The target is a bacterial carrier domain-containing protein.

Target sequence: MLEKVRGIAADVLQVGTGEITPQSSTETIEGWDSLRHLSLILAFEQEFGVQFEPEDIDSMNSVERIVGVLEAKLDHRA

Starting antibody Fv, numbered sequentially along each chain: VH: QVQLVESGGNVVQPGRSLRLSCTASGFTFSKNYMHWVRQAPDKGLEWVAIILYGGDGKFYADSVKGRFTISRDNSKDTLYLQMNSLRAEDTAVYYCAKLPLSGGQEDGKDVWGQGTTVTVSS VL: DIQMTQSPSTLSASVGDRVTITCRASQSVISLFAWYQQKPGKAPKLLIYKASTLGSGVPSRFSGSGSGTEFTLTISGLQPDDFATYYCQQFADGFTFGQGTKVEIK

Predicted structure:
Amino acid sequence: MLEKVRGIAADVLQVGTGEITPQSSTETIEGWDSLRHLSLILAFEQEFGVQFEPEDIDSMNSVERIVGVLEAKLDHRA
Amino acid sequence: QVQLVESGGNVVQPGRSLRLSCTASGFTFSKNYMHWVRQAPDKGLEWVAIILYGGDGKFYADSVKGRFTISRDNSKDTLYLQMNSLRAEDTAVYYCAKLPLSGGQEDGKDVWGQGTTVTVSS
Amino acid sequence: DIQMTQSPSTLSASVGDRVTITCRASQSVISLFAWYQQKPGKAPKLLIYKASTLGSGVPSRFSGSGSGTEFTLTISGLQPDDFATYYCQQFADGFTFGQGTKVEIK
Repeated sequence: MLEKVRGIAADVLQVGTGEITPQSSTETIEGWDSLRHLSLILAFEQEFGVQFEPEDIDSMNSVERIVGVLEAKLDHRA
Repeated sequence: QVQLVESGGNVVQPGRSLRLSCTASGFTFSKNYMHWVRQAPDKGLEWVAIILYGGDGKFYADSVKGRFTISRDNSKDTLYLQMNSLRAEDTAVYYCAKLPLSGGQEDGKDVWGQGTTVTVSS
Repeated sequence: DIQMTQSPSTLSASVGDRVTITCRASQSVISLFAWYQQKPGKAPKLLIYKASTLGSGVPSRFSGSGSGTEFTLTISGLQPDDFATYYCQQFADGFTFGQGTKVEIK
């Protein structure tokens, strides 16, 4: 899960995967603005076949939080 | 049947305001991000705005930011575009759309209205 | 904003031809990318999403390839119904369309 999220985040945020850690966030990655955040949401919805709630989208402001939301969504589906 | 129907297009003078509506049917409107896309006469497509299905997330093209407001009423399955301070450059057919990669349950399937025409001229 | 540049702007072709349209992004869009077809007086219609996945009900003579900054739409065995204008669109930063490619009867 984490490695897949890191790869997608690096691609959308246009940074190296080595710059993405579980603690990486909208406050630590300079290019992680609101429009790029929407692009991340779209990329994760496509990759994992999930639909995020509005509350999830607001809470997905770091890599580790994104992983947590994805794991919860996939567990409910499974 | 899945359908989007735009209305509210008109001929107006520069500086005036206009409100477009788009009514959805045949799909779960409240579970889909929605877009406005416009096309000036004999020109290409231009994305205008997106609204997330909760209604709080709104994003605009730079050309309309500060003048246009996208909104939705999920109880009426209706999308809106409030257009203020209209300019000649805003003259276009305006489409509402459910585009691919929106947060809907039917990824890869687009829905477009027939378009409504806005003409801004003196 | 990411700029999307299509080439060619216009192409002339005959029924049965193989045609290729290219779209270049000014920055990587990975595979957050789609192709649309539009006929005069009609709304656009999705052909390809995720750079290479066919949209619902789209004939298999349409195919998409590419990732990052360069994308290609290919029509194998052009049909009369395929004379139209084609647009690319990126979703990686905003939702920008290319300027369009018109495919005309030779």

All structures and binding outcomes here are computed predictions, and none comes from an experiment.

What happens when heavy-chain Gly103 goes to Phe and light-chain Ile30 to Leu?

Prediction: The modelled interface is about as good as before. In CDR-H3, Phe103 rests against target Glu45 but gives up glycine's backbone hydrogen bond to target Gln51, which now bonds with heavy-chain Tyr53. In CDR-L1, Leu30 meets target Asp11 just as its isomer did. The starting design remains the parent.

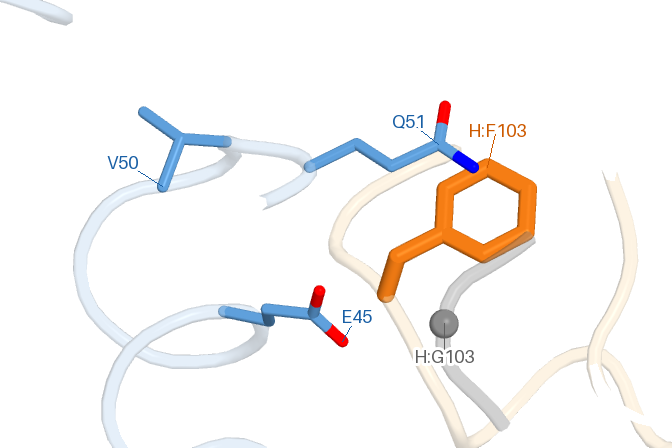
Heavy-chain Gly103 to Phe, with the old side chain gray, the new one orange, and target Glu45, Val50 and Gln51 blue. The close-ups each come from a single predicted structure, whose polar contacts are dashed; the text follows the consensus of the predictions, so the two can differ.

How does CDR-L3 respond to light-chain Phe91 to Gly and Asp93 to Leu?

Prediction: Predicted affinity holds level, so neither replacement is kept. Position 91 loses its backbone hydrogen bond to target Ser39. Position 93 exchanges a salt bridge with target Arg36 for packing against that residue and target Leu35, and light-chain Leu32 gains contacts with target Leu42 and Gln46. Gains and losses may cancel.

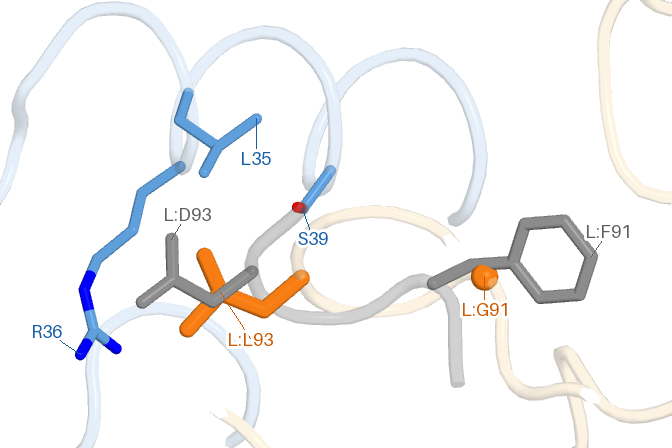
Light-chain Asp93 to Leu and Phe91 to Gly, near target Leu35, Arg36 and Ser39.

What about heavy-chain Gly103 to Asn with light-chain Phe91 to Arg?

Prediction: The predicted effect is neutral, and the parent stays. The backbone hydrogen bonds from these positions to target Gln51 and Ser39 disappear, and both new polar side chains only graze the target. Neither bond therefore seems essential.

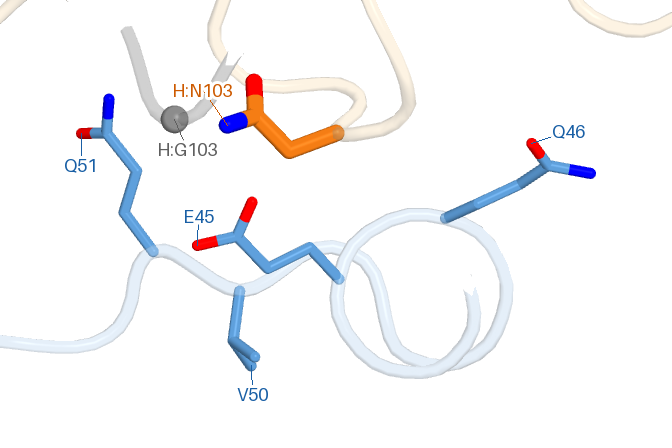
Heavy-chain Gly103 to Asn near target Glu45, Gln46, Val50 and Gln51, with the old binder laid onto the new pose.

What follows from heavy-chain Leu52 to Asn and light-chain Phe95 to Trp?

Prediction: The modelled interface deteriorates, and the variant is dropped. In CDR-H2, Leu52 lightly touches target Leu38 and Ile57, whereas Asn finds no lasting contact. In CDR-L3, Phe95 sits against target Leu38 and Leu42, but Trp only brushes Leu35 and Leu38. This hydrophobic patch may suit neither a polar amide nor a larger ring.

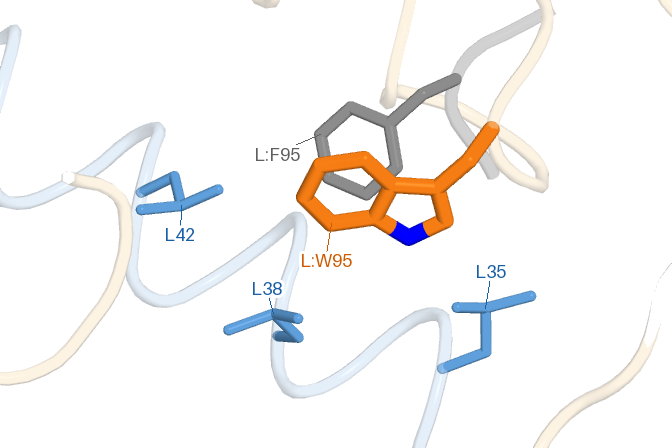
Light-chain Phe95 to Trp, near target Leu35, Leu38 and Leu42.

Suppose heavy-chain Leu101 goes to Gln and light-chain Asp93 to Leu?

Prediction: Predicted affinity rises, and this variant becomes the parent. Leu93 again trades the salt bridge for packing with target Leu35 and Arg36. In CDR-H3, Gln101 lets go of target Gln46, which now meets light-chain Leu32 and the backbone of light-chain Ser31. Heavy-chain Tyr53 gains a hydrogen bond to target Gln51, while those to target Gln14 and Ser39 from light-chain Ser28 and Phe91 vanish. Leu93 was neutral alongside Gly91, so its companion evidently matters.

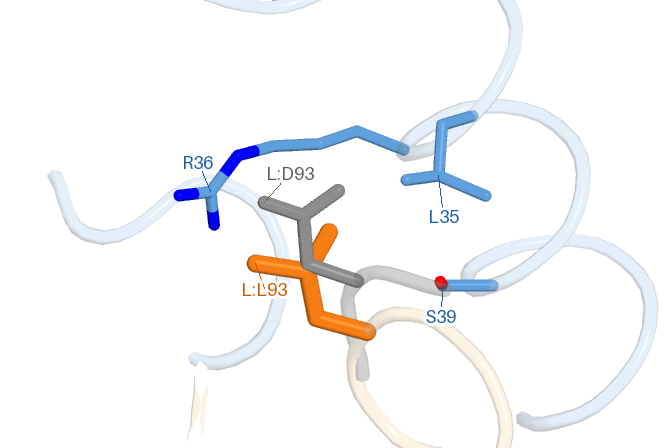
Light-chain Asp93 to Leu, near target Leu35, Arg36 and Ser39.

What comes of light-chain Ala92 to Leu and Gly94 to Arg?

Prediction: The modelled interface improves, and both CDR-L3 replacements are carried forward. Leu92 preserves the backbone hydrogen bond to target Ser39. Arg94 lies against target Leu35, which glycine hardly reached. Arginine's long aliphatic stem can cover a hydrophobic neighbor, so fuller coverage of this helix is a plausible explanation.

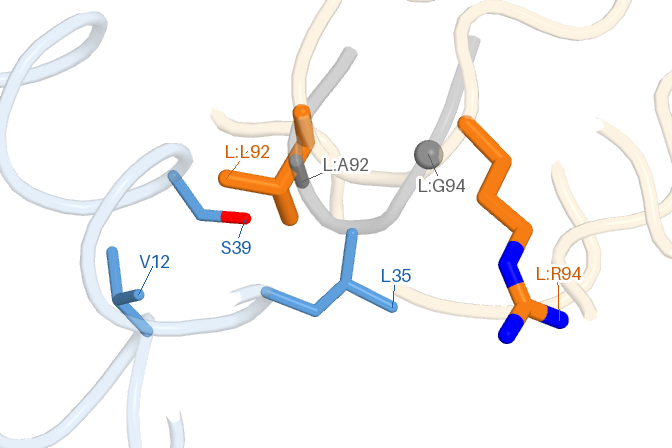
Light-chain Ala92 to Leu and Gly94 to Arg, near target Val12, Leu35 and Ser39.

How does heavy-chain Gly54 to Met fare with light-chain Leu93 to Phe?

Prediction: The predicted effect is negative, so the parent stands. Met54 in CDR-H2 makes fuller contact with target Pro54 than glycine does, and Phe93 keeps leucine's partners, target Leu35 and Arg36. These contacts do not explain the decline.

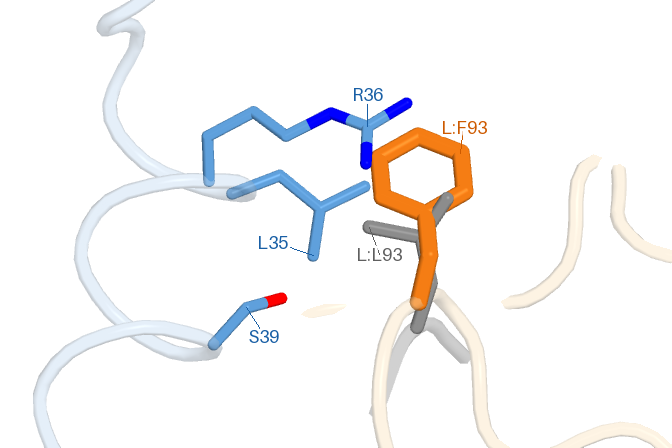
Light-chain Leu93 to Phe, near target Leu35, Arg36 and Ser39.

What if heavy-chain Tyr33 goes to Glu and heavy-chain Tyr53 to Ala?

Prediction: Predicted affinity falls sharply, and the variant, which cannot be placed reliably on the target, is discarded. In the parent, Tyr33 of CDR-H1 covers target Leu42 and hydrogen-bonds to target Glu45, while Tyr53 of CDR-H2 lies against target Gln51 and Pro54. Losing both rings probably removes an anchor, and Glu33 could also repel Glu45.

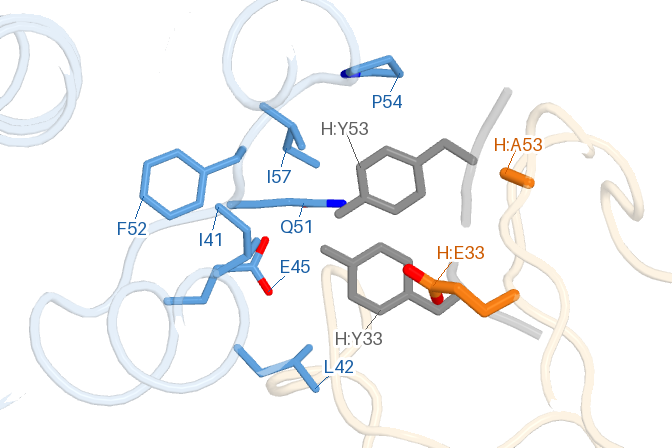
Heavy-chain Tyr33 to Glu and Tyr53 to Ala, with target Leu42, Glu45, Gln51 and Pro54 among the residues drawn.

What is the effect of heavy-chain Leu52 to Arg and light-chain Lys50 to Arg?

Prediction: The pair is expected to hurt and is not kept. Arg52 leaves target Leu38 to form a salt bridge with target Glu45 and a hydrogen bond to the backbone of target Phe52. In CDR-L2, Arg50 loosens lysine's contact with target Gln46. The pose shifts, and light-chain Phe95 also loses Leu38, so the new polar bonds may come at the cost of hydrophobic packing.

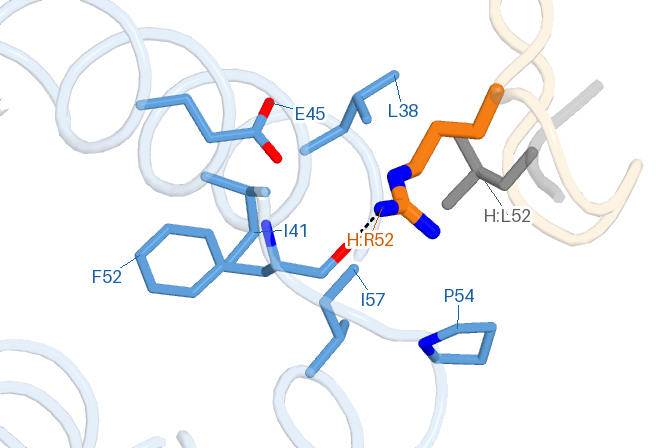
Heavy-chain Leu52 to Arg, near target Leu38, Glu45 and Phe52.

Where do heavy-chain Gly54 to Tyr and light-chain Phe91 to Ile lead?

Prediction: Predicted affinity hardly moves, leaving the parent in place. Tyr54 settles against target Pro54, Ile91 stays at the fringe of target Leu42, and heavy-chain Tyr33 loses its hydrogen bond to target Glu45. As with methionine, covering the proline brings no evident benefit.

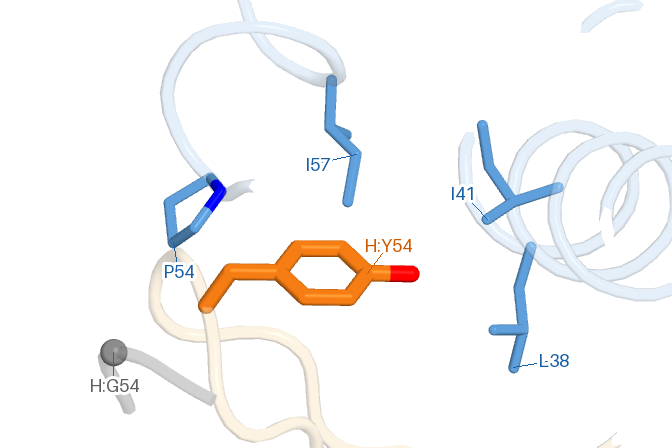
Heavy-chain Gly54 to Tyr, near target Leu38, Ile41, Pro54 and Ile57.

How about heavy-chain Glu106 to Asp with light-chain Phe91 to Leu?

Prediction: The predicted effect is positive, making this the new parent. Position 106 in CDR-H3 has no persistent target contact with either acid, and Leu91 only skims target Leu42, as Phe did. Nearby, light-chain Leu32 gains contact with Leu42. The benefit may be indirect, through how the loops settle, and cannot be assigned to either replacement.

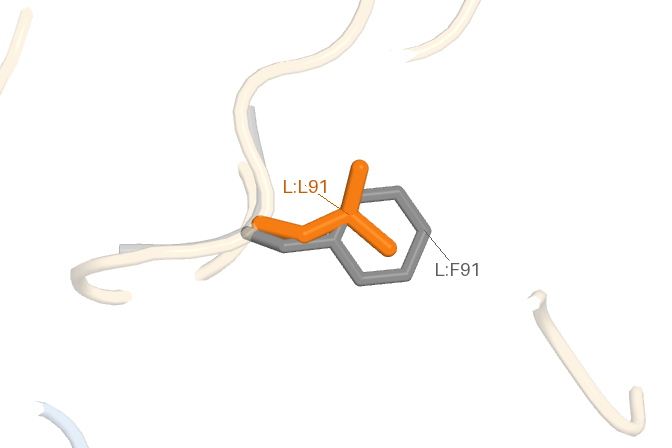
Light-chain Phe91 to Leu, with no target residue close enough to be drawn.

What results from heavy-chain Gly103 to Ser and light-chain Leu92 to Gly?

Prediction: The modelled interface deteriorates badly, and the parent is retained. Ser103 presses against target Val50 and Gln51, which glycine only brushes. Gly92 keeps the backbone hydrogen bond to target Ser39 but loses leucine's packing there. A barer, more flexible CDR-L3 could contribute, though Ser103 may share the blame.

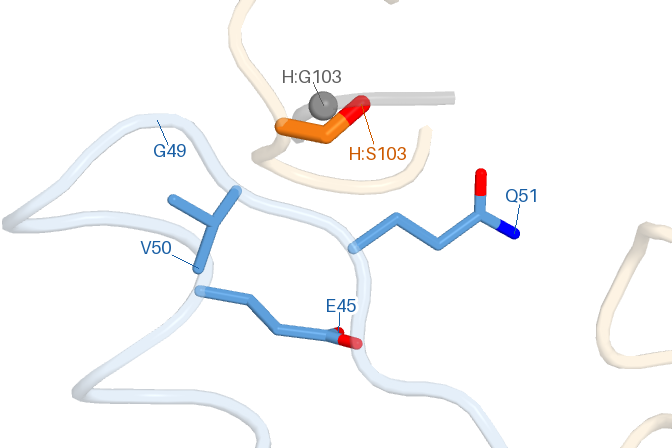
Heavy-chain Gly103 to Ser, near target Glu45, Gly49, Val50 and Gln51.

And if heavy-chain Gly103 to Ser comes with light-chain Ile30 to Tyr?

Prediction: Predicted affinity drops steeply, so this variant is set aside. Ser103 contacts target Gln51, and Tyr30 turns a glancing contact with target Asp11 into packing and a hydrogen bond. However, light-chain Ser31 and Lys50 both lose target Gln46. Two large declines cast suspicion on Ser103, although it is never tested alone.

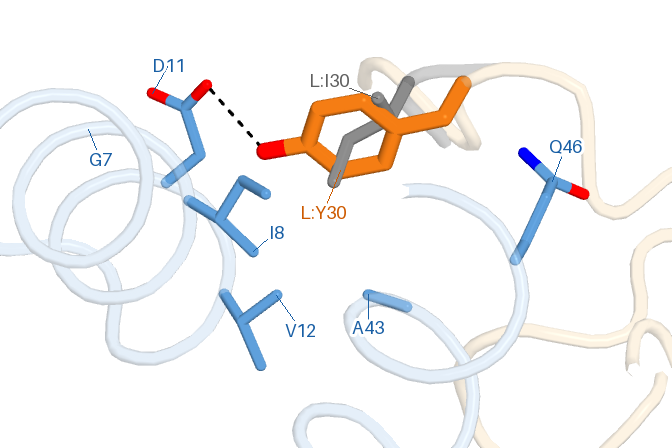
Light-chain Ile30 to Tyr, near target Ile8, Asp11, Val12 and Gln46.

What do heavy-chain Ile50 to Ala and Gly103 to Val do together?

Prediction: They are expected to hurt, and the parent is unchanged. Ile50 in CDR-H2 leans on target Leu38, which alanine seems too short to reach. Val103 adds packing with target Glu45, Gly49, Val50 and Gln51, but this either fails to compensate or carries its own cost.

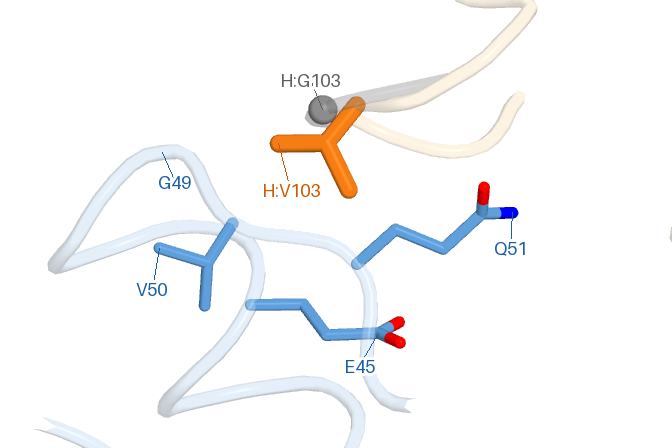
Heavy-chain Gly103 to Val, near target Glu45, Gly49, Val50 and Gln51.

What changes with heavy-chain Gly103 to Ala and light-chain Lys50 to Met?

Prediction: Predicted affinity falls, and neither replacement is adopted. Ala103 nestles against target Val50 and Gln51, while Met50 keeps the contact with target Gln46 but lacks lysine's charge. The contacts offer no clear cause. Across both neutral and unfavorable variants, no side chain at position 103 has accompanied a gain.

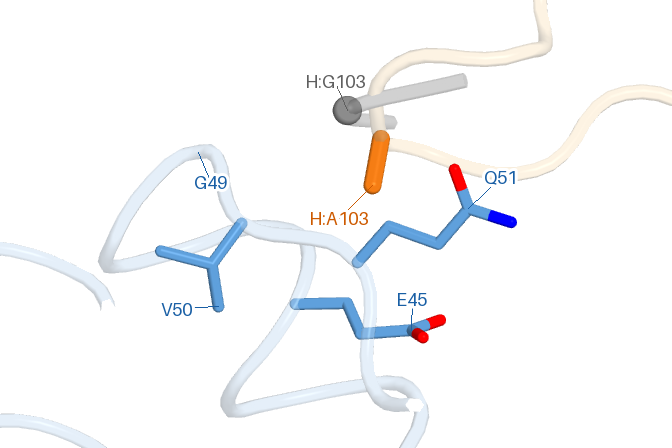
Heavy-chain Gly103 to Ala, near target Glu45, Gly49, Val50 and Gln51.

How does CDR-H2 respond to heavy-chain Leu52 to Val and Phe59 to Leu?

Prediction: The predicted effect is strongly negative, and the parent stays. Val52 still reaches target Leu38. Leu59 retains target Leu35 and Leu38 but loses Ser34, which the phenyl ring covered. Hydrogen bonds from heavy-chain Tyr53 to target Gln51 and light-chain Ser31 to target Gln46 also go, suggesting that smaller side chains here unsettle the wider interface.

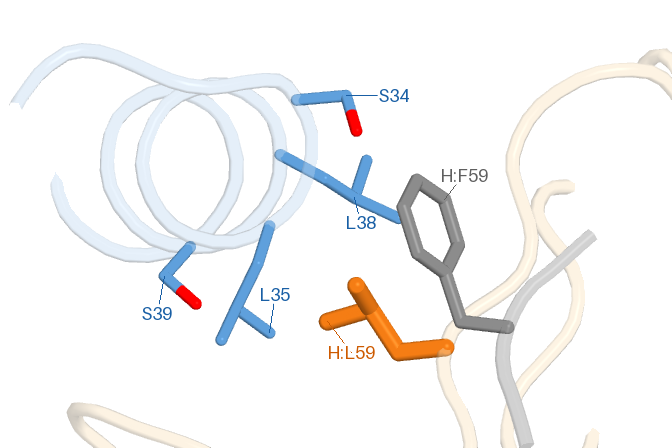
Heavy-chain Phe59 to Leu, near target Ser34, Leu35, Leu38 and Ser39.

What if heavy-chain Phe59 to Leu is paired with light-chain Arg94 to Tyr?

Prediction: The modelled interface deteriorates markedly, and the variant is dropped. Tyr94 contacts target Leu35 as arginine did, while Leu59 again misses target Ser34. Light-chain Ser31 and Leu32 again lose their links to target Gln46 and Leu42, respectively. The repeated pattern points toward the loss of Phe59, without isolating it.

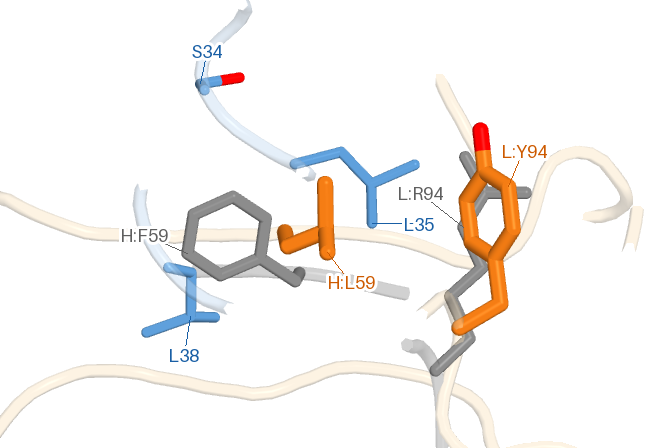
Heavy-chain Phe59 to Leu and light-chain Arg94 to Tyr, near target Ser34, Leu35 and Leu38.

The best design overall carries heavy-chain Leu101 to Gln and Glu106 to Asp, with light-chain Phe91 to Leu, Ala92 to Leu, Asp93 to Leu and Gly94 to Arg. Its interface is modelled with confidence, and its predicted binding is far better than that of the start.

Final sequence: VH: QVQLVESGGNVVQPGRSLRLSCTASGFTFSKNYMHWVRQAPDKGLEWVAIILYGGDGKFYADSVKGRFTISRDNSKDTLYLQMNSLRAEDTAVYYCAKLPQSGGQDDGKDVWGQGTTVTVSS VL: DIQMTQSPSTLSASVGDRVTITCRASQSVISLFAWYQQKPGKAPKLLIYKASTLGSGVPSRFSGSGSGTEFTLTISGLQPDDFATYYCQQLLLRFTFGQGTKVEIK

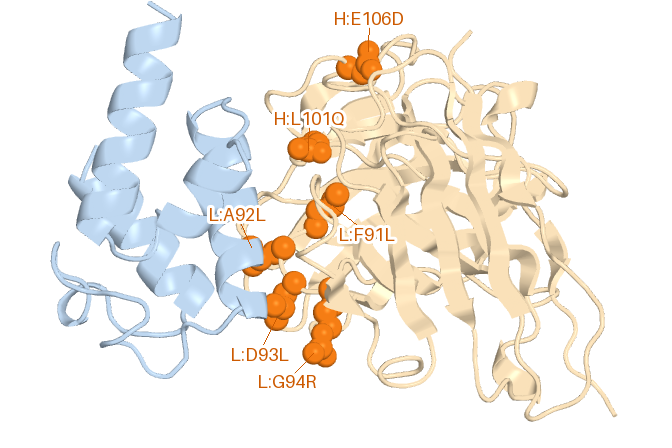
The final complex, with the target pale blue, the binder pale orange, and side chains that differ from the start as orange spheres.

The predictions favor close hydrophobic coverage of the target helix bearing Leu35, Leu38 and Leu42. Heavy-chain Ile50, Leu52 and aromatic Phe59 surround target Leu38, while light-chain Phe95 spans it and Leu42. In CDR-L3, they favor long side chains: light-chain Leu93 and Arg94 against target Leu35, and Leu92 against target Ser39, where its backbone also makes a hydrogen bond.

Beside that patch, the preferred pattern mixes packing with polar bonds. Heavy-chain Tyr33 serves target Leu42 and Glu45, heavy-chain Tyr53 serves target Gln51 and Pro54, and light-chain Ser31, Leu32 and Lys50 hold target Gln46.

Although every replacement was tested in a pair, the predictions argue against removing both tyrosines, shrinking heavy-chain Ile50, Phe59 or light-chain Leu92, making heavy-chain position 52 polar, or putting larger rings at light-chain positions 93 and 95. They give no reason to replace heavy-chain Gly54 or Gly103, or to seek new polar bonds at the expense of the packing around target Leu38.